The target was a ribosomal protein of the L7Ae/L30e/S12e/Gadd45 family from Caldicellulosiruptor. Its site comprised an exposed β-strand, a neighbouring helix and the surrounding loops, and the binder was a 124-residue nanobody. Every structure and binding effect described here, however plausible, was computed rather than measured.

Target sequence: MSSSDIEALKTSQKTVGARQTAQAIQKGKAKVVFVAKDSDEWVVRDIIDMCKQKGIKLVFVDSKKELGKICGISVAASSAAIIE

Starting nanobody: EVQLVESGGGVVQPGRSLRLSCAASGFTLRDYIMHWVRQAPGKGLEWIGNILFRGITYYNPSLKSLVTISRDDSTNTLYLQMNSLRAEDTAIYYCAKNKDNVLYPNPLEGIDYWGKGTLVTVSS

The two are predicted to dock like this:
Amino acid sequence: MSSSDIEALKTSQKTVGARQTAQAIQKGKAKVVFVAKDSDEWVVRDIIDMCKQKGIKLVFVDSKKELGKICGISVAASSAAIIE
Amino acid sequence: EVQLVESGGGVVQPGRSLRLSCAASGFTLRDYIMHWVRQAPGKGLEWIGNILFRGITYYNPSLKSLVTISRDDSTNTLYLQMNSLRAEDTAIYYCAKNKDNVLYPNPLEGIDYWGKGTLVTVSS
Repeated sequence: MSSSDIEALKTSQKTVGARQTAQAIQKGKAKVVFVAKDSDEWVVRDIIDMCKQKGIKLVFVDSKKELGKICGISVAASSAAIIE
Repeated sequence: EVQLVESGGGVVQPGRSLRLSCAASGFTLRDYIMHWVRQAPGKGLEWIGNILFRGITYYNPSLKSLVTISRDDSTNTLYLQMNSLRAEDTAIYYCAKNKDNVLYPNPLEGIDYWGKGTLVTVSS
């Protein structure tokens, strides 16, 4: 359920941003990945592809601003991952 | 009431192209992740691909060179373009609605509503 995953993101160890999130996926450390619906395709395309390839649950959040807020940062975020 | 009605199926010669339509009512297509799925005679469900909120599409790797998914928001209609059809593409084709904003590892687990299906027969 996406709301419980969002609550978990607030309190868990996480990556924030496309570079850190992609690295966590590649290393097999990402448990759940989050992508903002308003992200440009070229920013998040590889992340979504890797999630499909590695069988990782992917949750869409309404906006980059919202995802940044959920992650506790002052700026927008295109993607994030729970790593534990 | 949610409804998904596929059309455009029929008998087609190998090597030809075919476009399937899925008319949606009771919801706005662009607000949901939408899927195409098929079932060949005597086989299980095979996920073809999806289309996301901003129109980004993802495909089953075994099919990605043969199919294209698109959406017309003004008519609330989902399309599946199939090219270079082969006998093994004979199947019932379904459009399907994802239940939430989540892509599960098995994409079929995300589906909460299925269309009635349209039969495509590829025959000489």

Residues are numbered sequentially along each chain, not by an antibody scheme. In the starting model, CDR3 lay along the target strand, with backbone hydrogen bonds from binder Asn101 and Leu103 to target Phe60 and Leu58, respectively. Binder Ile33, Leu52 and Phe53 gathered around target Phe60, while binder Ile56 and Tyr58 rested on the helix. Each trial edited the working design, the best nanobody so far, and was compared with it.

Trial 1, p.Tyr104Phe, removed the hydroxyl from a CDR3 tyrosine that lay against target Lys57. Predicted binding was essentially unchanged, and the edit was not kept. The phenylalanine ring met the same lysine, suggesting that the hydroxyl contributed little.

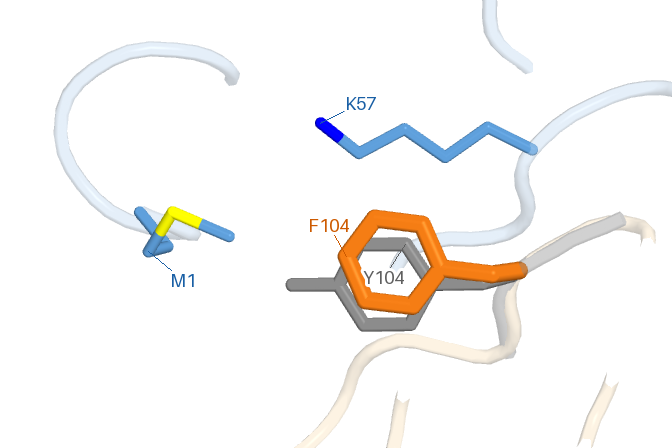
The p.Tyr104Phe edit, with the old side chain in gray, the new one in orange, and target Met1 and Lys57 in blue. Each close-up shows one of several predicted models, with close polar atoms joined by dashes; some don't hold up in repeat predictions, and the text doesn't count them.

Trial 2, p.Val102Glu, put an acid in place of a CDR3 valine touching target Ser2, Lys57 and Val59. The modelled interaction got weaker, so valine stayed. The glutamate reached target Met1, hydrogen-bonded to the Ser2 backbone and formed a salt bridge with Lys57, but it lost Val59 and approached Asp5. Repulsion from that acid and the lost nonpolar contact probably outweighed the new polar bonds.

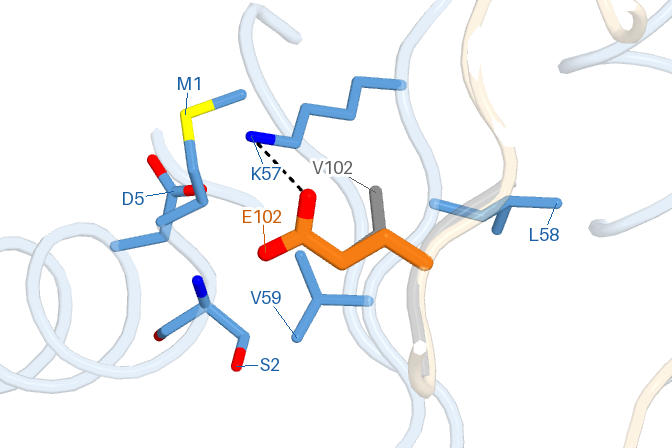
The p.Val102Glu edit among target Met1, Ser2, Asp5, Lys57 and Val59.

In trial 3, p.Pro105Glu replaced the CDR3 proline resting on target Gly55 and Lys57. This was predicted to diminish binding sharply and was dropped. Glutamate retained only the Gly55 contact, although binder Leu52 now reached target Ile48. Proline restricts the backbone, so a flexible, charged replacement may have unsettled the loop.

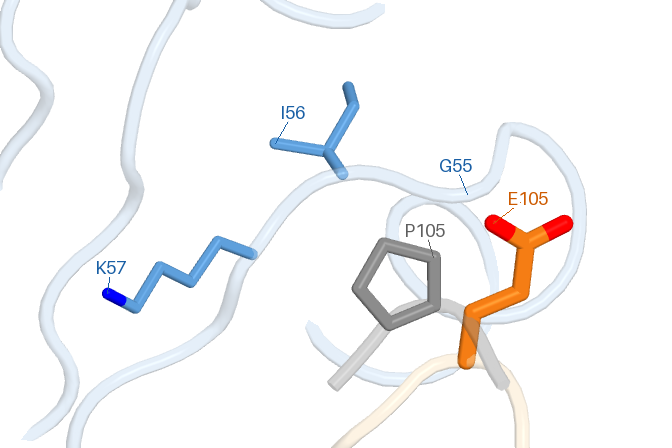
The p.Pro105Glu edit beside target Gly55, Ile56 and Lys57.

Trial 4, p.Tyr104Trp, enlarged the ring lying against target Lys57. The modelled interaction held steady, and tyrosine remained. Tryptophan touched the same lysine and found no further partner, so its extra surface apparently went unused.

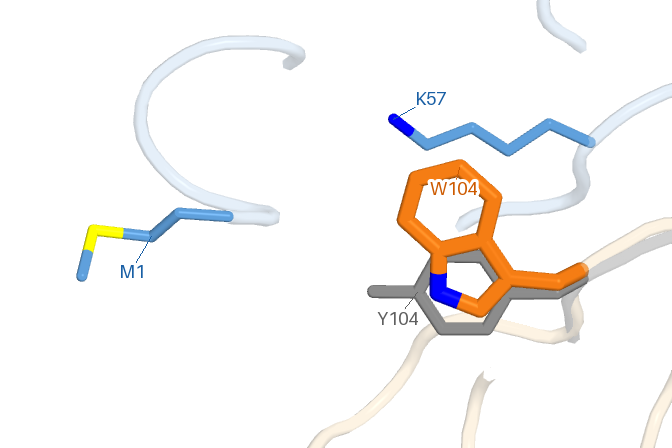
The p.Tyr104Trp edit with target Met1 and Lys57.

Trial 5, p.Leu103Pro, changed the CDR3 leucine that contacted target Leu58 and Phe60 and paired with the Leu58 backbone. The edit was predicted to weaken binding severely and was discarded. The variant could not be placed reliably on the target, leaving its contacts unknown. Proline lacks an amide hydrogen and fits poorly into paired strands, so it plausibly disrupted the backbone pairing.

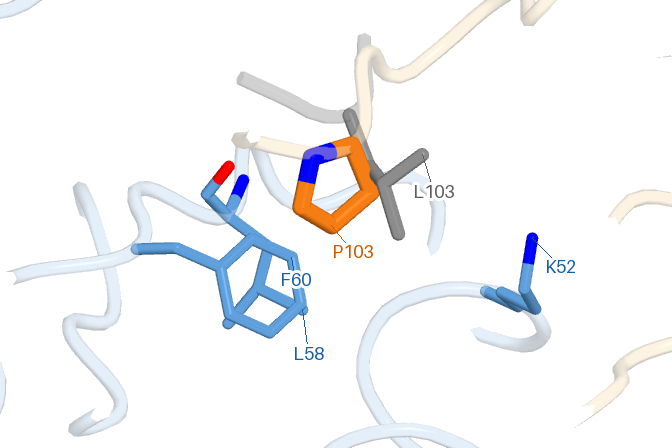
The p.Leu103Pro variant laid onto the earlier design's pose, with target Lys52, Leu58 and Phe60.

Trial 6, p.Tyr104Gln, exchanged the ring beside target Lys57 for a flexible amide. Predicted binding hardly moved, and the working design stayed as it was. Glutamine only grazed the lysine. Together with the phenylalanine and tryptophan results, this suggested that little depended on that contact.

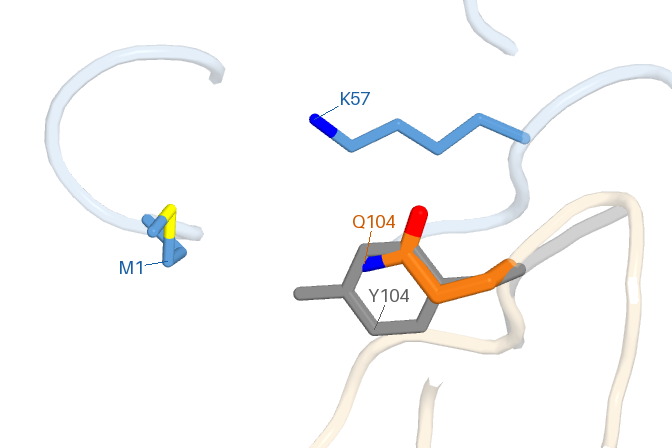
The p.Tyr104Gln edit near target Met1 and Lys57.

In trial 7, p.Pro105Tyr placed an aromatic residue where proline met target Gly55 and Lys57. The modelled interaction got much weaker, and proline was retained. Like glutamate, tyrosine touched only Gly55. Its bulk may have been hard to accommodate against the target loop.

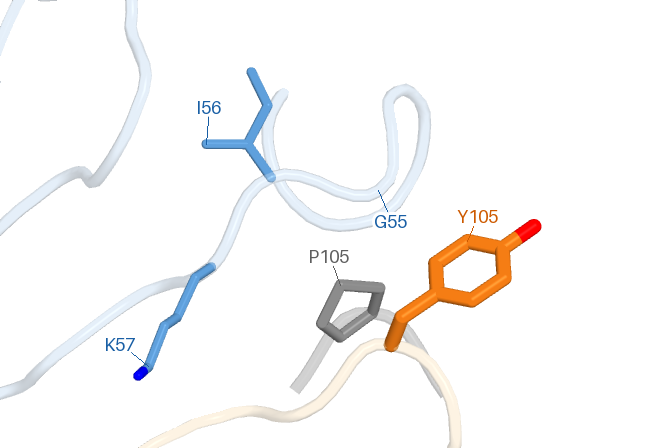
The p.Pro105Tyr edit alongside target Gly55, Ile56 and Lys57.

Trial 8, p.Pro105Val, substituted a small branched residue for the same proline on target Gly55 and Lys57. Binding was predicted to stay about level, and the edit was not adopted. Valine also kept only Gly55, while binder Asn101 gained a contact with target Lys37. Losing Lys57 therefore could not by itself explain the glutamate and tyrosine results. More likely, the position suited a compact, nonpolar residue with limited backbone freedom.

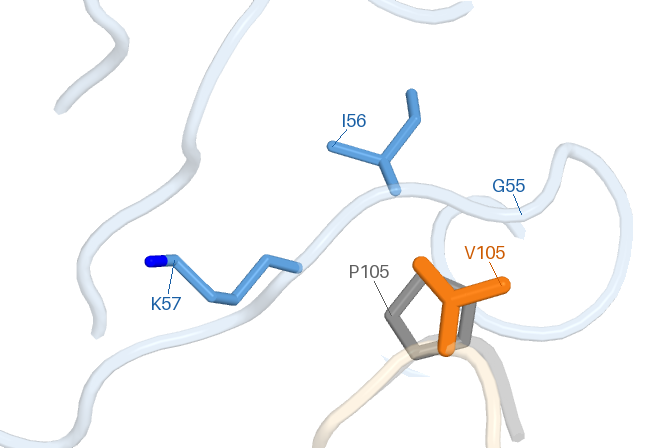
The p.Pro105Val edit with target Gly55, Ile56 and Lys57.

Trial 9, p.Leu103Trp, enlarged the residue that touched target Leu58 and Phe60 and bonded to the Leu58 backbone. It was predicted to boost binding, and this variant became the working design. Tryptophan preserved the backbone bond and the Leu58 contact, but left Phe60 for Ile48 and Lys52 on the target helix, while binder Tyr58 lost touch with Lys52. Spanning strand and helix with a broad ring probably accounted for the gain.

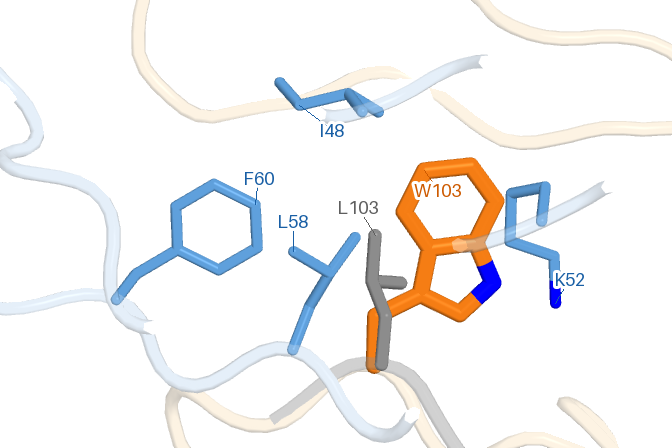
The p.Leu103Trp edit among target Ile48, Lys52, Leu58 and Phe60.

Trial 10 combined two CDR3 edits, p.Asn101Asp/p.Trp103Leu. The asparagine had hydrogen-bonded to target Lys37 and both touched Phe60 and paired with its backbone; the tryptophan had contacted target Ile48, Lys52 and Leu58. The modelled interaction got stronger, and both edits were carried forward.

Aspartate formed a salt bridge with target Lys37, despite lying near target Asp62. The restored leucine touched target Ile48, Leu58 and Phe60, both backbone bonds survived, and binder Tyr58 regained target Lys52. This design differed from the start only by Asp101, so the net gain belonged to that residue, presumably because a carboxylate complemented the lysine better than a neutral amide did.

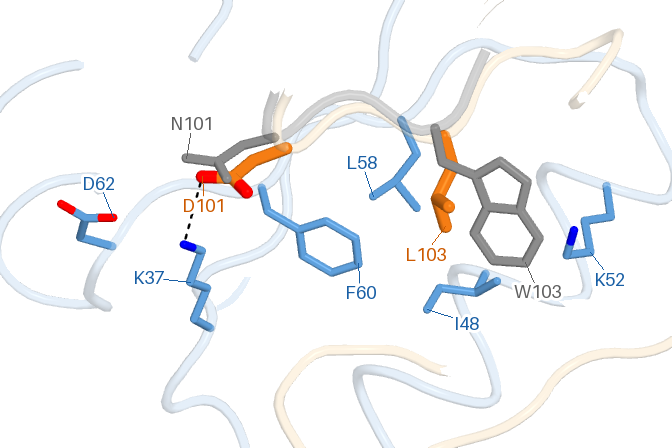
The p.Asn101Asp/p.Trp103Leu edits with target Lys37, Ile48, Lys52, Leu58, Phe60 and Asp62.

Trial 11, p.Phe53Thr, replaced a CDR2 ring that lay against target Lys37 and Phe60. The change was predicted to diminish binding, so phenylalanine stayed. Threonine made no lasting contact with the target. It was probably too short to cover the lysine's aliphatic stem and the neighbouring aromatic ring.

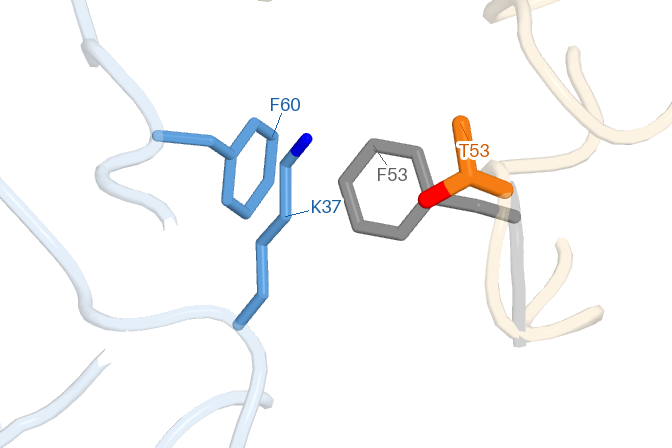
The p.Phe53Thr edit beside target Lys37 and Phe60.

In trial 12, p.Leu103Tyr changed the leucine then touching target Ile48, Leu58 and Phe60. The modelled interaction was about as strong as before, and leucine remained. Tyrosine kept those contacts and the backbone bond and added target Lys52, while binder Phe53 reached target Val44. The position evidently had room for a ring, but the added contacts brought no clear benefit.

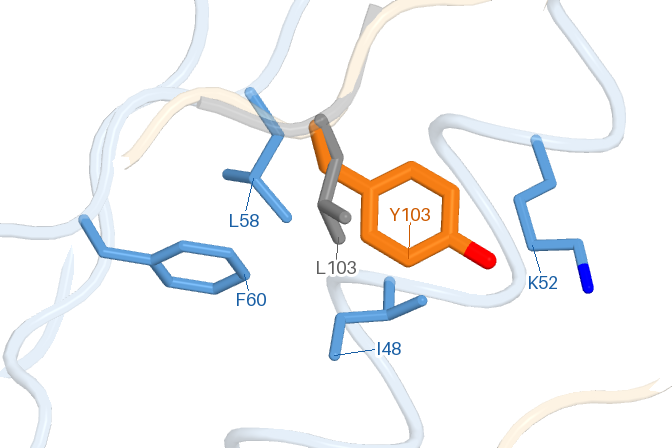
The p.Leu103Tyr edit among target Ile48, Lys52, Leu58 and Phe60.

Trial 13, p.Leu52Asn, swapped a CDR2 leucine on target Phe60 for a polar residue of similar size. Binding was predicted to weaken greatly, and the edit was set aside. Asparagine scarcely reached the ring. An amide is costly to remove from water without a hydrogen-bonding partner, which likely made it a poor match for this hydrophobic patch.

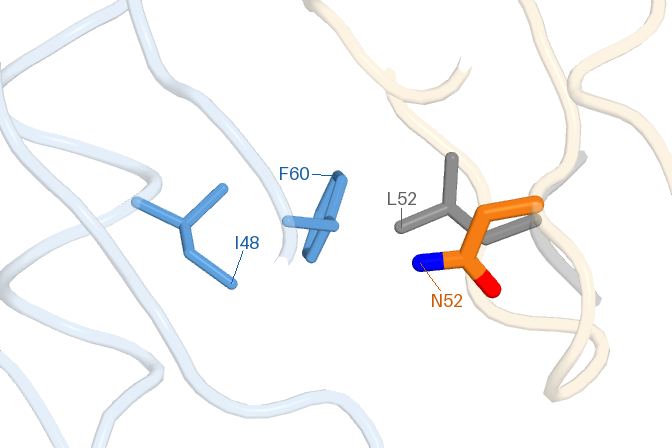
The p.Leu52Asn edit with target Ile48 and Phe60.

Trial 14, p.Asp101Gly/p.Pro105Tyr, replaced both the aspartate paired with target Lys37 and the proline on target Gly55 and Lys57. The modelled interaction became far weaker, and neither edit was kept. Glycine preserved only the backbone bond to target Phe60, and tyrosine touched only Gly55. The tyrosine had already been very costly alone, so any further penalty from losing the salt bridge could not be separated out.

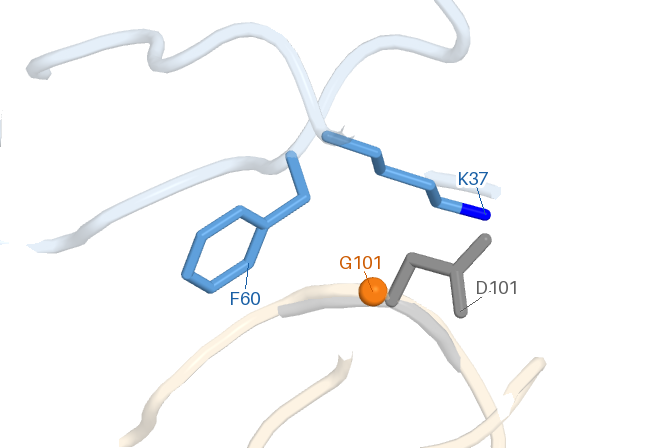
The p.Asp101Gly edit beside target Lys37 and Phe60.

Trial 15, p.Arg54Trp, changed a CDR2 arginine that hydrogen-bonded to the backbone of target Lys37 and Ser39. The edit was predicted to strengthen binding and entered the working design. Tryptophan still bonded to the Ser39 backbone and also nestled against target Lys37, Glu41, Val44, Ile48 and Phe60. Nearby, binder Leu52 gained target Ile48 and binder Ile56 gained target Arg45, while binder Leu103 lost its packing against target Leu58. The indole probably suited this spot because it could fill the largely nonpolar space between helix and strand while still donating a hydrogen bond.

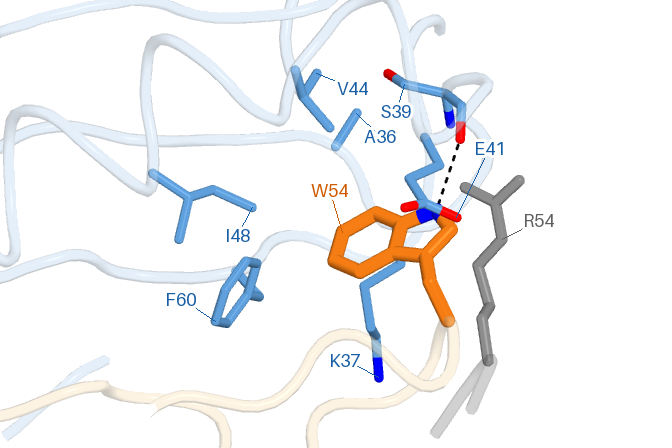
The p.Arg54Trp edit among target Lys37, Ser39, Glu41, Val44, Ile48 and Phe60.

In trial 16, p.Phe53Trp/p.Asp101Tyr enlarged two residues that both contacted target Lys37 and Phe60, the aspartate through a salt bridge to the lysine. The pair was predicted to diminish binding greatly and was dropped. Tryptophan kept the phenylalanine's partners, but tyrosine retained only the backbone bond to Phe60. Binder Val102 lost target Val59, while binder Leu103 regained its packing with target Leu58. The missing salt bridge was a likely cause, though crowding by either larger ring could have contributed.

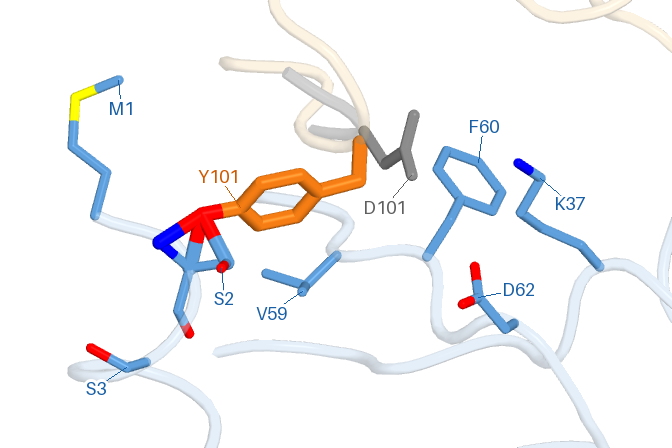
The p.Asp101Tyr edit with target residues including Lys37, Val59, Phe60 and Asp62.

Trial 17, p.Asp101Trp/p.Pro105Gln, altered the aspartate engaging target Lys37 and Phe60 and the proline touching target Gly55 and Lys57. A much weaker modelled interaction followed, leaving the working design unchanged. Tryptophan kept the backbone bond and lay against target Lys37, Phe60 and Asp62, but offered no charge for the lysine. Glutamine touched only Gly55. Either edit could have been responsible, since neither was tried alone.

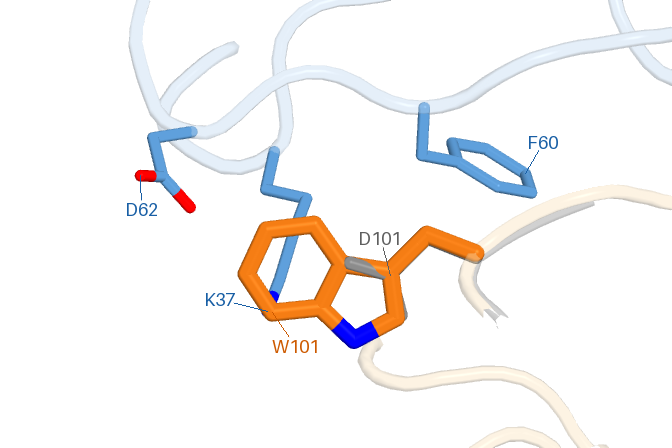
The p.Asp101Trp edit near target Lys37, Phe60 and Asp62.

Trial 18, p.Asp101Asn/p.Leu103Tyr, changed the acid paired with target Lys37 and the leucine resting on target Phe60. The combination was predicted to weaken binding and was not kept. Both backbone bonds persisted, but asparagine no longer engaged Lys37, and tyrosine met target Lys52 and Leu58 instead of Phe60. Binder Val102 and Tyr104 also lost target Val59 and Lys57, respectively. Tyr103 alone had been neutral, which pointed toward the lost charge, although that trial preceded the arrival of Trp54.

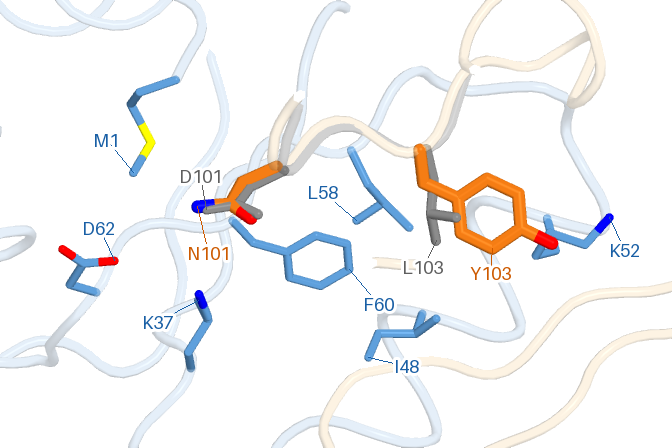
The p.Asp101Asn/p.Leu103Tyr edits with target residues including Lys37, Lys52, Leu58 and Phe60.

The best design overall was the one from trial 15, which carried p.Arg54Trp/p.Asn101Asp relative to the start. Its modelled interaction was far stronger than the starting nanobody's, and its interface was predicted with confidence.

Final nanobody: EVQLVESGGGVVQPGRSLRLSCAASGFTLRDYIMHWVRQAPGKGLEWIGNILFWGITYYNPSLKSLVTISRDDSTNTLYLQMNSLRAEDTAIYYCAKNKDDVLYPNPLEGIDYWGKGTLVTVSS

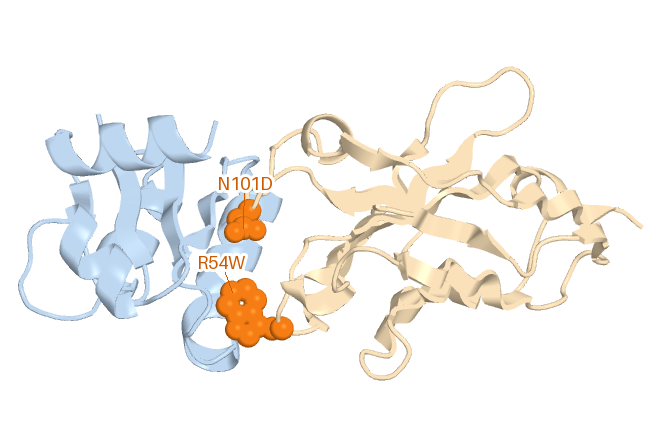
The whole final complex, with the target in pale blue, the binder in pale orange, and the changed side chains, Trp54 and Asp101, as orange spheres.

Taken together, the predictions favored a binder that paired its backbone at positions 101 and 103 with the target strand and surrounded target Phe60 and Ile48 with hydrophobic side chains. In CDR2, that meant leucine at 52, an aromatic ring at 53, and tryptophan at 54, reaching between helix and strand while bonding to the target Ser39 backbone. Binder Ile33, Ile56 and Tyr58 also made contacts but were never varied.

In CDR3, the predictions favored aspartate at 101 opposite target Lys37, nonpolar valine at 102, leucine or an aromatic residue at 103, and compact proline or valine at 105, while 104 tolerated every replacement tried. They argued against small polar residues at 52 or 53, glutamate at 102, proline at 103, and long or bulky side chains at 105. They also disfavored giving up the charge at 101, though it was only ever removed alongside another edit.